# Mutating a nanobody against ribosomal protein bL21

A leucine on a strand flanked by lysines marks this site on bL21, a protein of the large subunit of the bacterial ribosome. The binder was a 116-residue nanobody (VHH), and a script chose its mutations. All structures and binding outcomes here were computed predictions, not experimental measurements.

Target sequence: MAYAIFEDSGTQFKVEPGDVLEVDLRPVAEGTDTITFDKVLLISGDAGVKIGQPLVSGATVTAKLLGQIKDDKIFVERFTRRKGFHRRVGHRQKYLAIKIEAING

Starting nanobody: QVQLVESGGGLVRTGGSLRLSCAASGSGAYISIAKWYRQAPGLQREWIATISNGDDVTYASSVEGRFTGSRENEETVYLYLNNLEPEDTAVYYCEVIDLREKDEYWGQGTQVTVSS

Structure prediction before any mutation:
Amino acid sequence: MAYAIFEDSGTQFKVEPGDVLEVDLRPVAEGTDTITFDKVLLISGDAGVKIGQPLVSGATVTAKLLGQIKDDKIFVERFTRRKGFHRRVGHRQKYLAIKIEAING
Amino acid sequence: QVQLVESGGGLVRTGGSLRLSCAASGSGAYISIAKWYRQAPGLQREWIATISNGDDVTYASSVEGRFTGSRENEETVYLYLNNLEPEDTAVYYCEVIDLREKDEYWGQGTQVTVSS
Repeated sequence: MAYAIFEDSGTQFKVEPGDVLEVDLRPVAEGTDTITFDKVLLISGDAGVKIGQPLVSGATVTAKLLGQIKDDKIFVERFTRRKGFHRRVGHRQKYLAIKIEAING
Repeated sequence: QVQLVESGGGLVRTGGSLRLSCAASGSGAYISIAKWYRQAPGLQREWIATISNGDDVTYASSVEGRFTGSRENEETVYLYLNNLEPEDTAVYYCEVIDLREKDEYWGQGTQVTVSS
């Protein structure tokens, strides 16, 4: 199975087509359906491995934009002793959920 | 195994209102993100609203102020259509994403017809 490693916003992601993940927010025009990542560090496929130096030239990863979301710690009835107060511990960060469609390169 | 059913469409006069619902059922049903789309005859499918996992809702400019999305729970979301105009006539679709299971489902659509 093919996979790639790409870098976005200082984070590296190892992905295969069909993977669902979260990336940092960015400006997107209304109705945007696809995001393209061009900082590809490595591609592995049936024909072998391409390793970037530092980037694999011409490679991209395209993804379907699923939507803006909050992190998994959205809202909890402050039931825990948590470390851990509640709301006070901070706002939930917002991210973009994406689904990897293709590895090109 | 998961079934997604849209409902609430119908025939309504200009200025009327409808409530569309999108319900996921079956073992493992879960709505992380729900997206509403519509498609009028002869036109491309148009995104109209996204209901995120935190109950935040974003809208297309064409419907903002008239349509309201909301989440009842992890299995059911609504789209309230207010001040309907003939141009809102379309089949309305719900796309559901379950981020935990990495699954995506579409409903069959519900027809909304707005008469003059």

Numbering runs sequentially along each chain, without an antibody scheme. Mutations always refer to the binder, and bL21 residues are marked as the target's. In the starting model, CDR1 and CDR3 lay against target L66 and I69, while acidic binder residues paired with target K64, K70 and K94.

## 1. I33L/L99M/K102Y/E104D

In CDR1, I33 rested on target L66, G67 and I69. In CDR3, L99 covered target I69 and A97, K102 met target V20, and E104 paired with target K64. The modelled interface improved greatly, making this candidate the current lead.

L33 kept the old contacts, M99 and Y102 both lay on target V20 and E22, and D104 paired with target K99. The pose shifted: framework Y37 hydrogen-bonded to target K64, while contacts with target E30 and the salt bridge to target K94 disappeared. Broader packing plausibly helped, though no mutation was isolated.

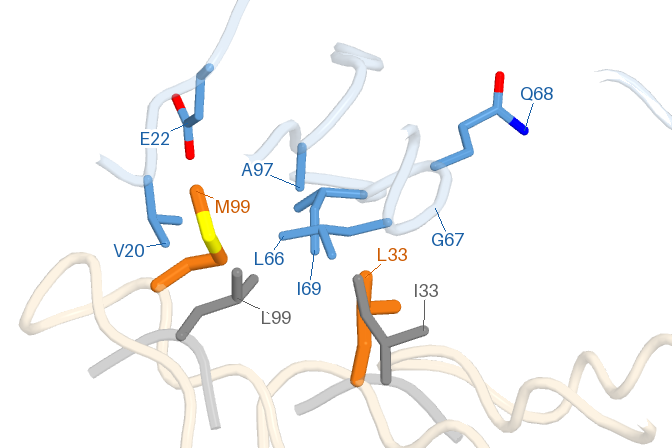
L99M and I33L, old side chains gray and new ones orange, with target V20, E22, L66, I69 and A97 in blue. In every panel, a dashed line is a polar contact in that particular model; only those that persist from model to model count as bonds in the text.

## 2. S32D/K35L/Y102R

S32 grazed target I69, K35 hydrogen-bonded to the backbone of target L65 and L66, and Y102 lay on target V20 and E22. Predicted binding was reduced.

D32 settled against target I69, but L35 only packed on target L66, since a leucine side chain cannot donate hydrogen bonds. R102 made only faint contact. Either loss could have mattered.

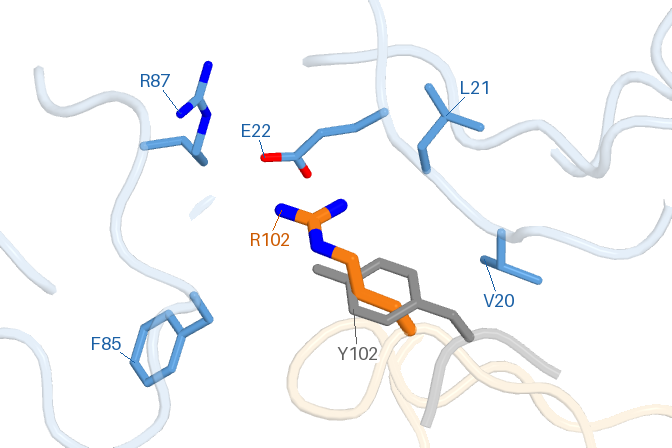
Y102R beside target V20, L21 and E22.

## 3. S52E/N53L/D56E

In CDR2, S52 skimmed target Q68, N53 hydrogen-bonded to the backbone of target K70, and D56 paired with that lysine's charge. The modelled interaction became much weaker.

The pose moved, E52 and L53 hardly reached the target, and E56 had no steady partner despite keeping its charge. Losing both polar links to target K70 was a likely cause.

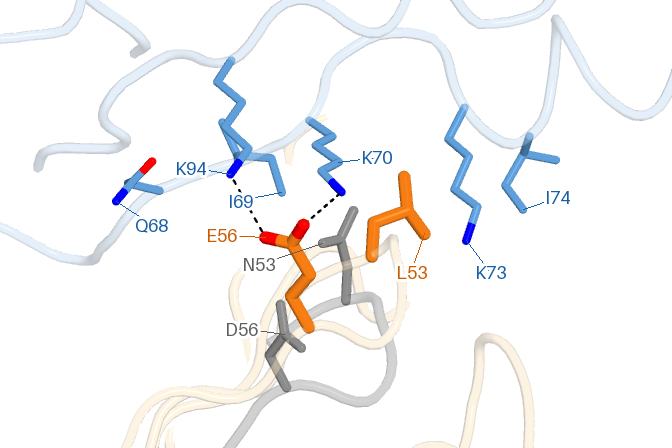
N53L and D56E near target I69, K70 and K94.

## 4. K35Y/S52T/D56W/E95D

K35 bound the target backbone, S52 brushed target Q68, and D56 and CDR3's E95 formed salt bridges with target K70 and K64, respectively. The set was predicted to impair binding severely.

No reliable pose emerged. Replacing charged residues with bulky aromatics while shortening another may have disturbed too many polar anchors.

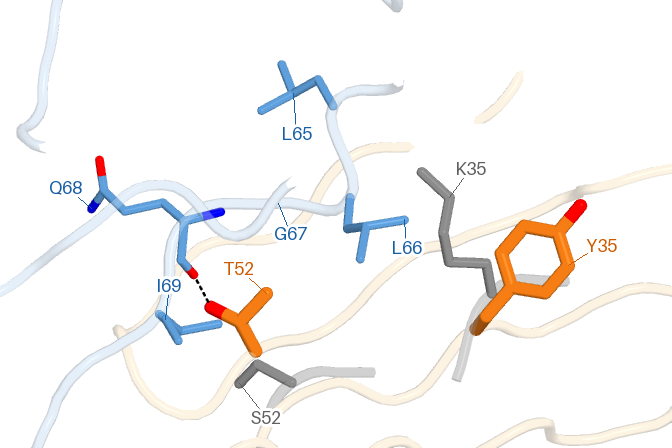
S52T and K35Y with target L65 through I69.

## 5. S52N/I97V/D103R

S52 lay at the edge of target Q68. In CDR3, I97 sat on target L66 and D103 grazed target V20. Predicted binding improved, and this became the current lead.

N52, V97 and R103 touched the same partners in much the same way, so their contacts did not explain the gain.

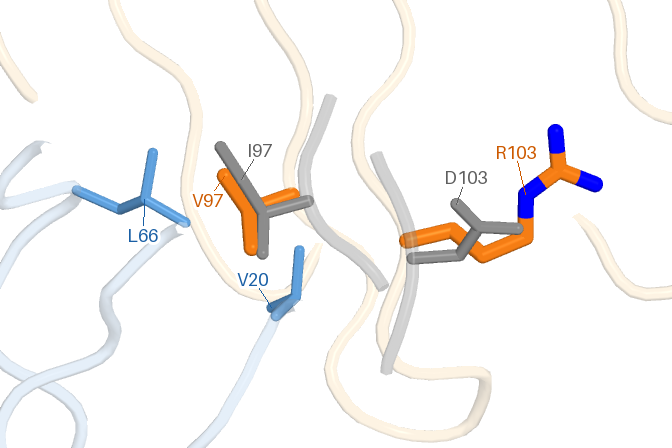
I97V and D103R near target V20 and L66.

## 6. M99L/Y102K

In the new lead, M99 spanned target V20, I69, Y95 and A97, and Y102 packed on target V20 and E22, also hydrogen-bonding to the glutamate. The modelled interface deteriorated.

L99 met target E22, I69 and A97 but lost target V20 and Y95, and K102 scarcely touched target V20. Flexible methionine and a broad ring probably covered this patch better.

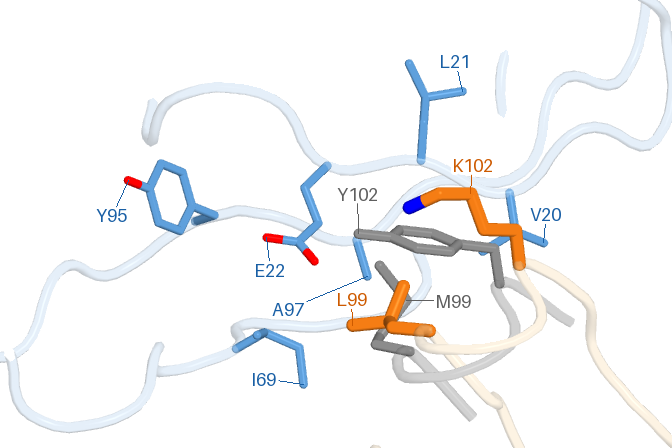
M99L and Y102K with target V20, E22, I69, Y95 and A97.

## 7. L33D/E95L/D104T

L33 covered target L66, G67 and I69, while E95 and D104 paired with target K64 and K99, respectively. Predicted binding fell sharply.

The complex could not be placed with confidence. Putting a charge on a nonpolar patch and removing the lysines' acidic partners were both plausible causes.

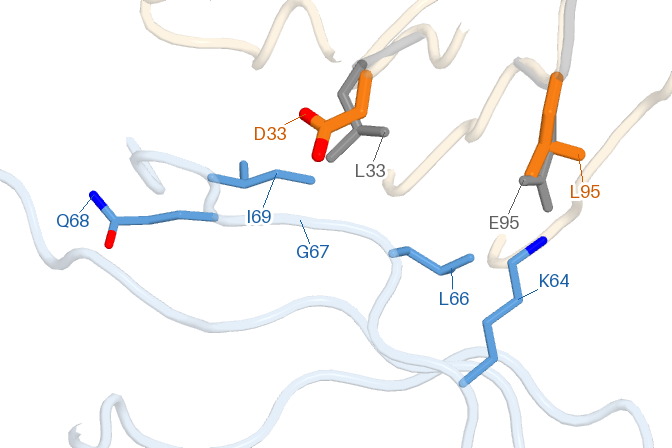
L33D and E95L, overlaid on the lead's pose, near target K64, L66 and I69.

## 8. L33W/N53Q/V97L/Y102L

L33 and V97 shared target L66, N53 bound the backbone of target K70, and Y102 met target V20 and E22. The modelled interaction weakened greatly.

The pose was uncertain. Larger side chains around target L66 may have crowded the interface, but this was not tested separately.

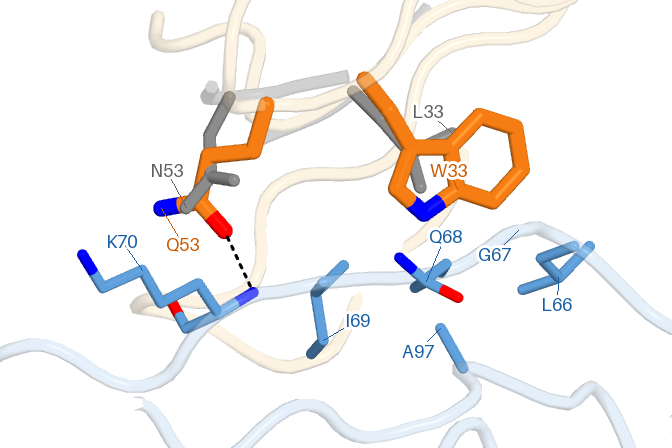
L33W and N53Q with target L66 through K70.

## 9. N53Q/V97Y

N53 held the backbone of target K70, and V97 rested on target L66. The pair was predicted to impair binding substantially.

Q53 kept that hydrogen bond and added contacts with target Q68 and I69, and Y97 still met target L66. However, the pose shifted, K35 lost its bond to the target L66 backbone, and D104 stopped packing on target K99. The extra bulk may have displaced these anchors.

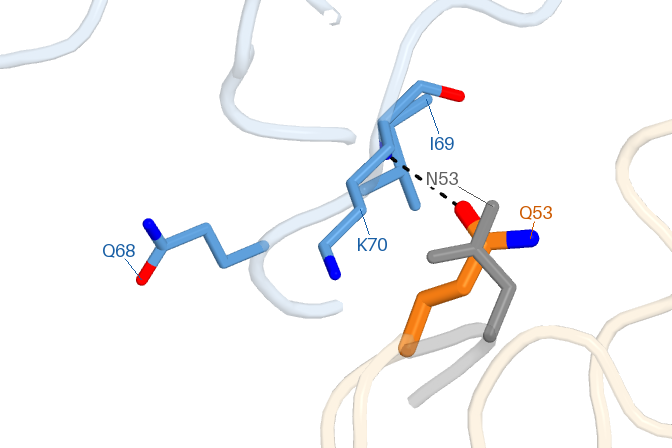
N53Q beside target Q68, I69 and K70.

## 10. N52F/N53L/Y102K

N52 brushed target Q68, N53 bonded to the target K70 backbone, and Y102 lay across target V20 and E22. Predicted binding was reduced.

F52 gained nothing, L53 lost the backbone bond, and K102 kept the packing without the hydrogen bond to target E22. L33 also slipped off target L66. The missing hydrogen bonds probably contributed.

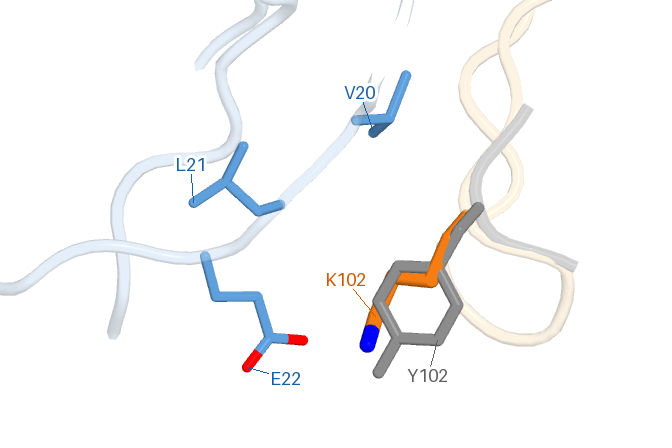
Y102K with target V20, L21 and E22.

## 11. N53Q/M99L/R103D/D104E

N53 bound the target K70 backbone, M99 covered the patch around target A97, R103 skimmed target V20, and D104 paired with target K99. The modelled interface deteriorated badly.

Although most of these mutations were conservative, no dependable pose remained from which to read a cause.

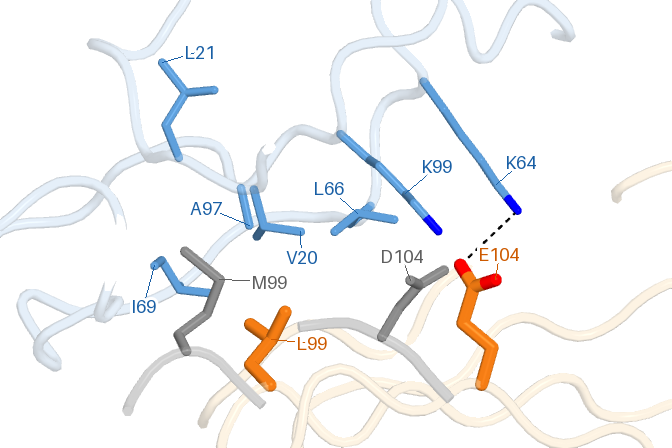
M99L and D104E near target V20, K64, A97 and K99.

## 12. S32T/L33I/M99L/Y102K

S32 grazed target I69, L33 lay along target L66, G67 and I69, and M99 and Y102 shared target V20. The modelled interaction got weaker.

T32 and I33 kept the same partners, K102 formed a salt bridge with target E22, and N52 bonded to the target Q68 backbone. These gains apparently did not offset the loss of packing on target V20 and Y95.

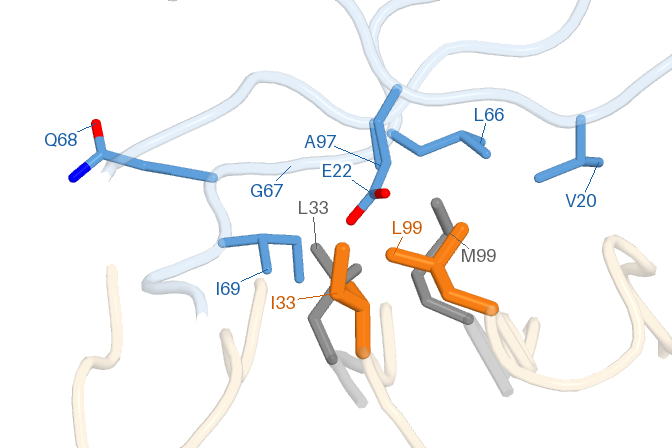
M99L and L33I with target V20, L66, I69 and A97.

## 13. R100Y/D104V

R100 in CDR3 had no steady partner, whereas D104 formed a salt bridge with target K99. Predicted binding dropped steeply.

Y100 hydrogen-bonded to target D72 and packed on target I74 and F75, while V104 met target L66 in place of the lysine. The lost charge pair may have outweighed these new contacts.

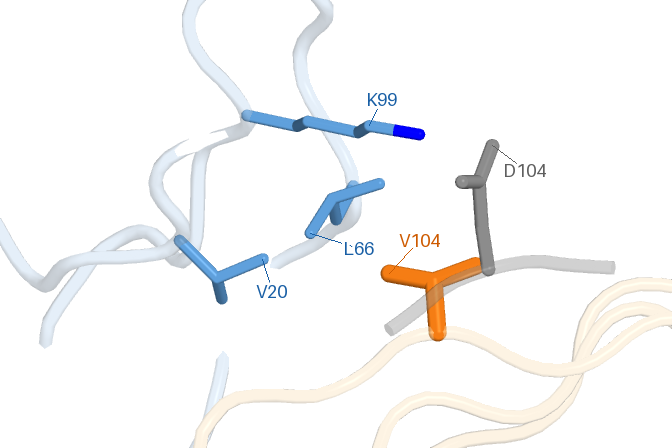
D104V near target V20, L66 and K99.

## 14. L33I/V97I/M99L/Y102R

L33 and V97 both touched target L66, M99 reached target V20 and Y95, and Y102 bonded to target E22. Together the mutations were predicted to impair binding greatly.

I97 stayed on target L66, but I33 left it. L99 lost target V20 and Y95, R102 made only glancing contact, and K35 released the target L65 backbone. Small losses probably accumulated.

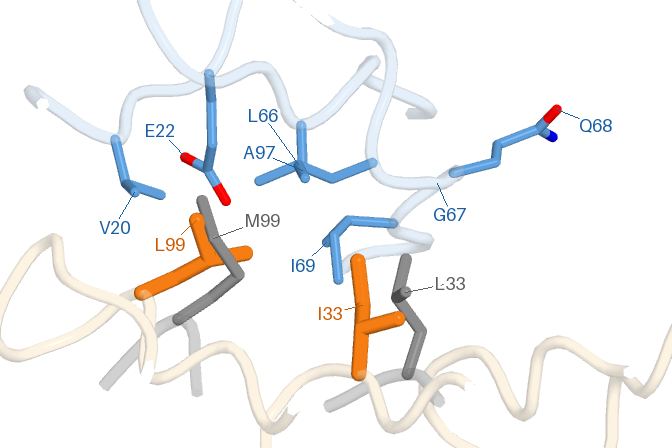
M99L and L33I against target V20, E22, L66, I69 and A97.

## 15. L33K/R100Y/Y102H/D104N

L33 covered target L66, G67 and I69, R100 had no stable contact, Y102 met target V20 and E22, and D104 paired with target K99. The modelled interaction became far weaker.

No trustworthy pose was found. As in candidate 7, a charge at binder position 33 coincided with a neutral residue at 104, leaving both suspect.

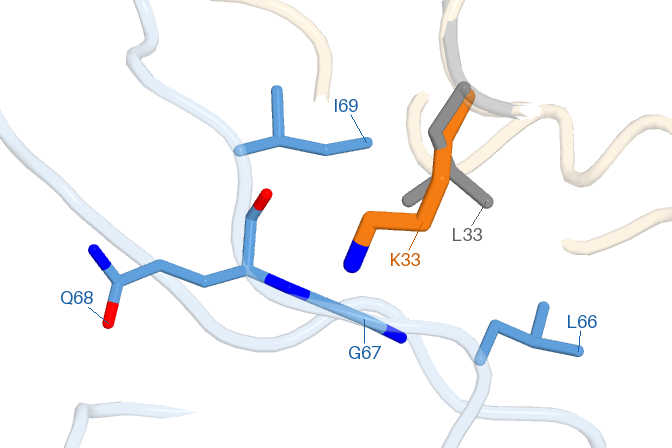
L33K, overlaid on the lead's pose, with target L66 through I69.

## 16. L33F/K35R/M99I

L33 and M99 shared target I69, and K35 bonded to the backbone of target L65 and L66. Predicted binding was greatly reduced.

The model gave no convincing placement. Each mutation preserved the general chemistry, suggesting that size and shape mattered too.

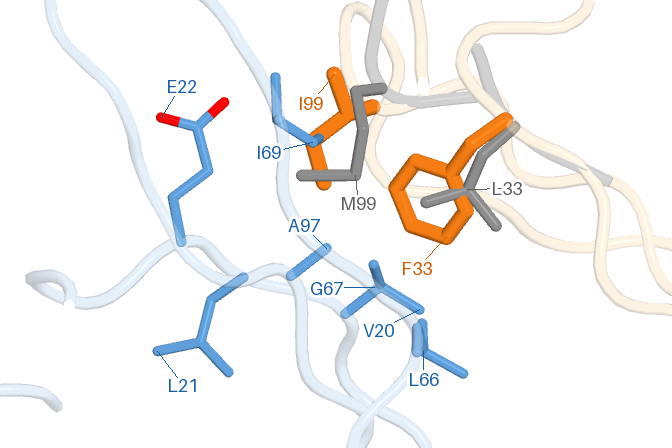
M99I and L33F near target V20, L66, I69 and A97.

## 17. K35S/T50K/E95T/D104E

K35 bound the target backbone, T50 in CDR2 grazed target L66, and E95 and D104 paired with target K64 and K99, respectively. The modelled interface deteriorated.

S35 and T95 lost steady contact, and Y37 released target K64. K50 took over the bond to the target L66 backbone, while E104 bridged target K64 and K99. These substitutes seemed to compensate only partly.

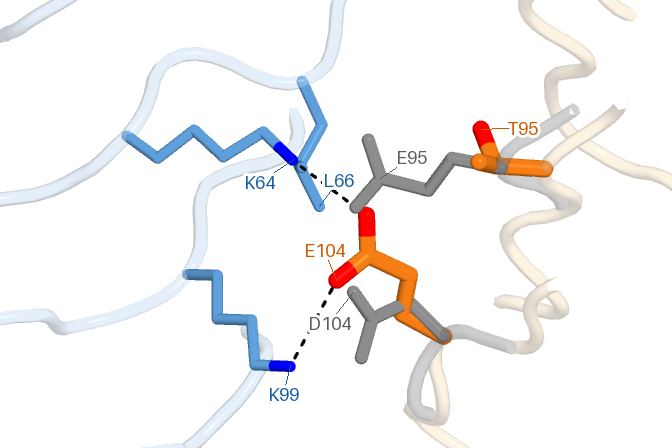
D104E and E95T with target K64, L66 and K99.

## 18. G54M/D98N

Neither G54 in CDR2 nor D98 in CDR3 had a steady target contact. The modelled interaction got stronger, and this candidate became the current lead.

M54 lay across target Q68, I69, K70 and K94, while N98 remained unengaged. N52 bonded to the target Q68 backbone, N53 packed on target K70, and R100 paired with target D72, although K35 released target L65. Methionine probably filled empty space along the lysines' nonpolar stems, but an indirect effect of D98N could not be excluded.

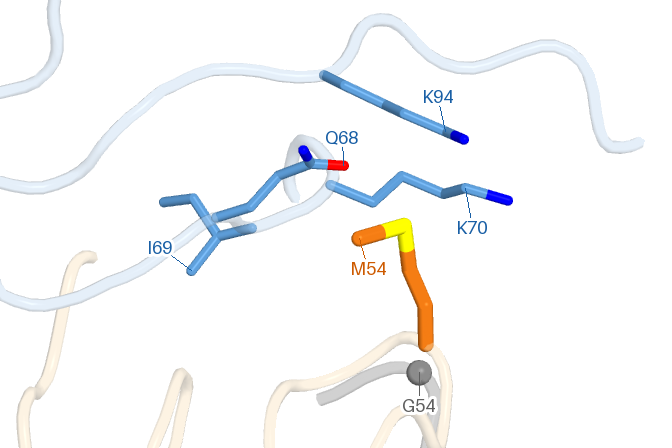
G54M beside target Q68, I69, K70 and K94.

## 19. N53D/Y102K/D104E

N53 packed on target I69 and K70 and bonded to the latter's backbone, Y102 rested on target V20, and D104 paired with target K99. Predicted binding was reduced.

D53 and K102 kept those contacts, E104 bridged target K64 and K99, and K35 regained target L65. Y37 lost its bond to target K64, perhaps through competition from E104, but the contacts offered no clear explanation.

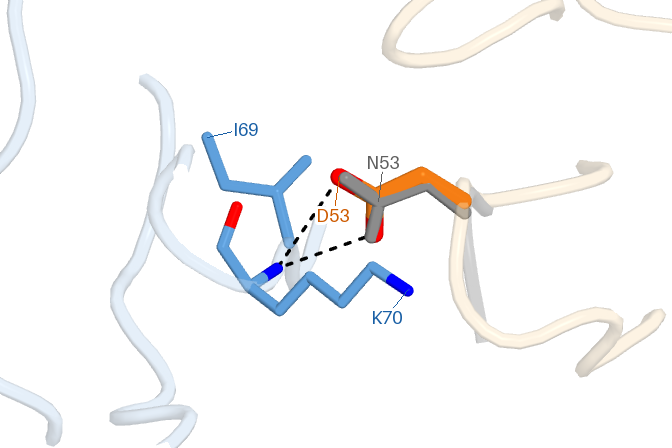
N53D next to target I69 and K70.

## The final design and what the site favors

Candidate 18 was the best overall, with a confidently modelled interface and far better predicted binding than the start. It carried I33L/S52N/G54M/I97V/D98N/L99M/K102Y/D103R/E104D.

Final nanobody: QVQLVESGGGLVRTGGSLRLSCAASGSGAYISLAKWYRQAPGLQREWIATINNMDDVTYASSVEGRFTGSRENEETVYLYLNNLEPEDTAVYYCEVVNMREYRDYWGQGTQVTVSS

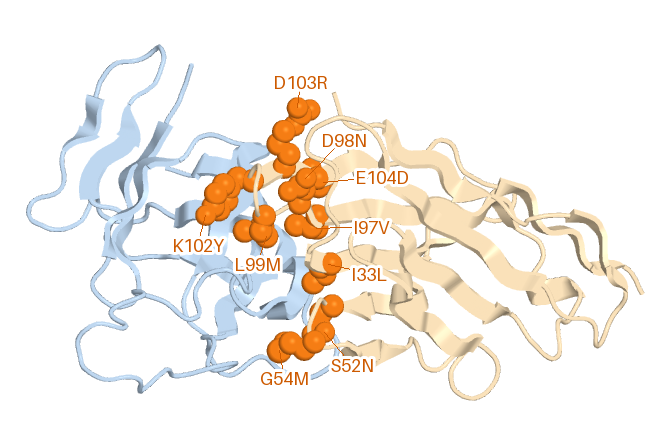
The whole final complex, target pale blue and binder pale orange, with mutated side chains as orange spheres.

The predictions favor moderately sized nonpolar side chains over the target's L66 and I69 patch, supplied by binder L33 and V97. They also favor flexible methionines at binder positions 54 and 99, reaching target K70 and K94 on one side and target V20 and A97 on the other, with binder Y102 sharing target V20.

Around this packing, the models prefer hydrogen bonds from binder K35, N52 and N53 to the backbone of target L66, Q68 and K70, respectively. Charges should find partners: binder E95, helped by Y37, for target K64, binder D104 for target K99, and binder R100 for target D72.

The predictions argue against charges or large rings at binder position 33, added bulk at 97, replacing M99 or Y102, and removing the polar anchors, even in exchange for new contacts. Because every candidate combined mutations, these preferences remain inferences from groups of changes.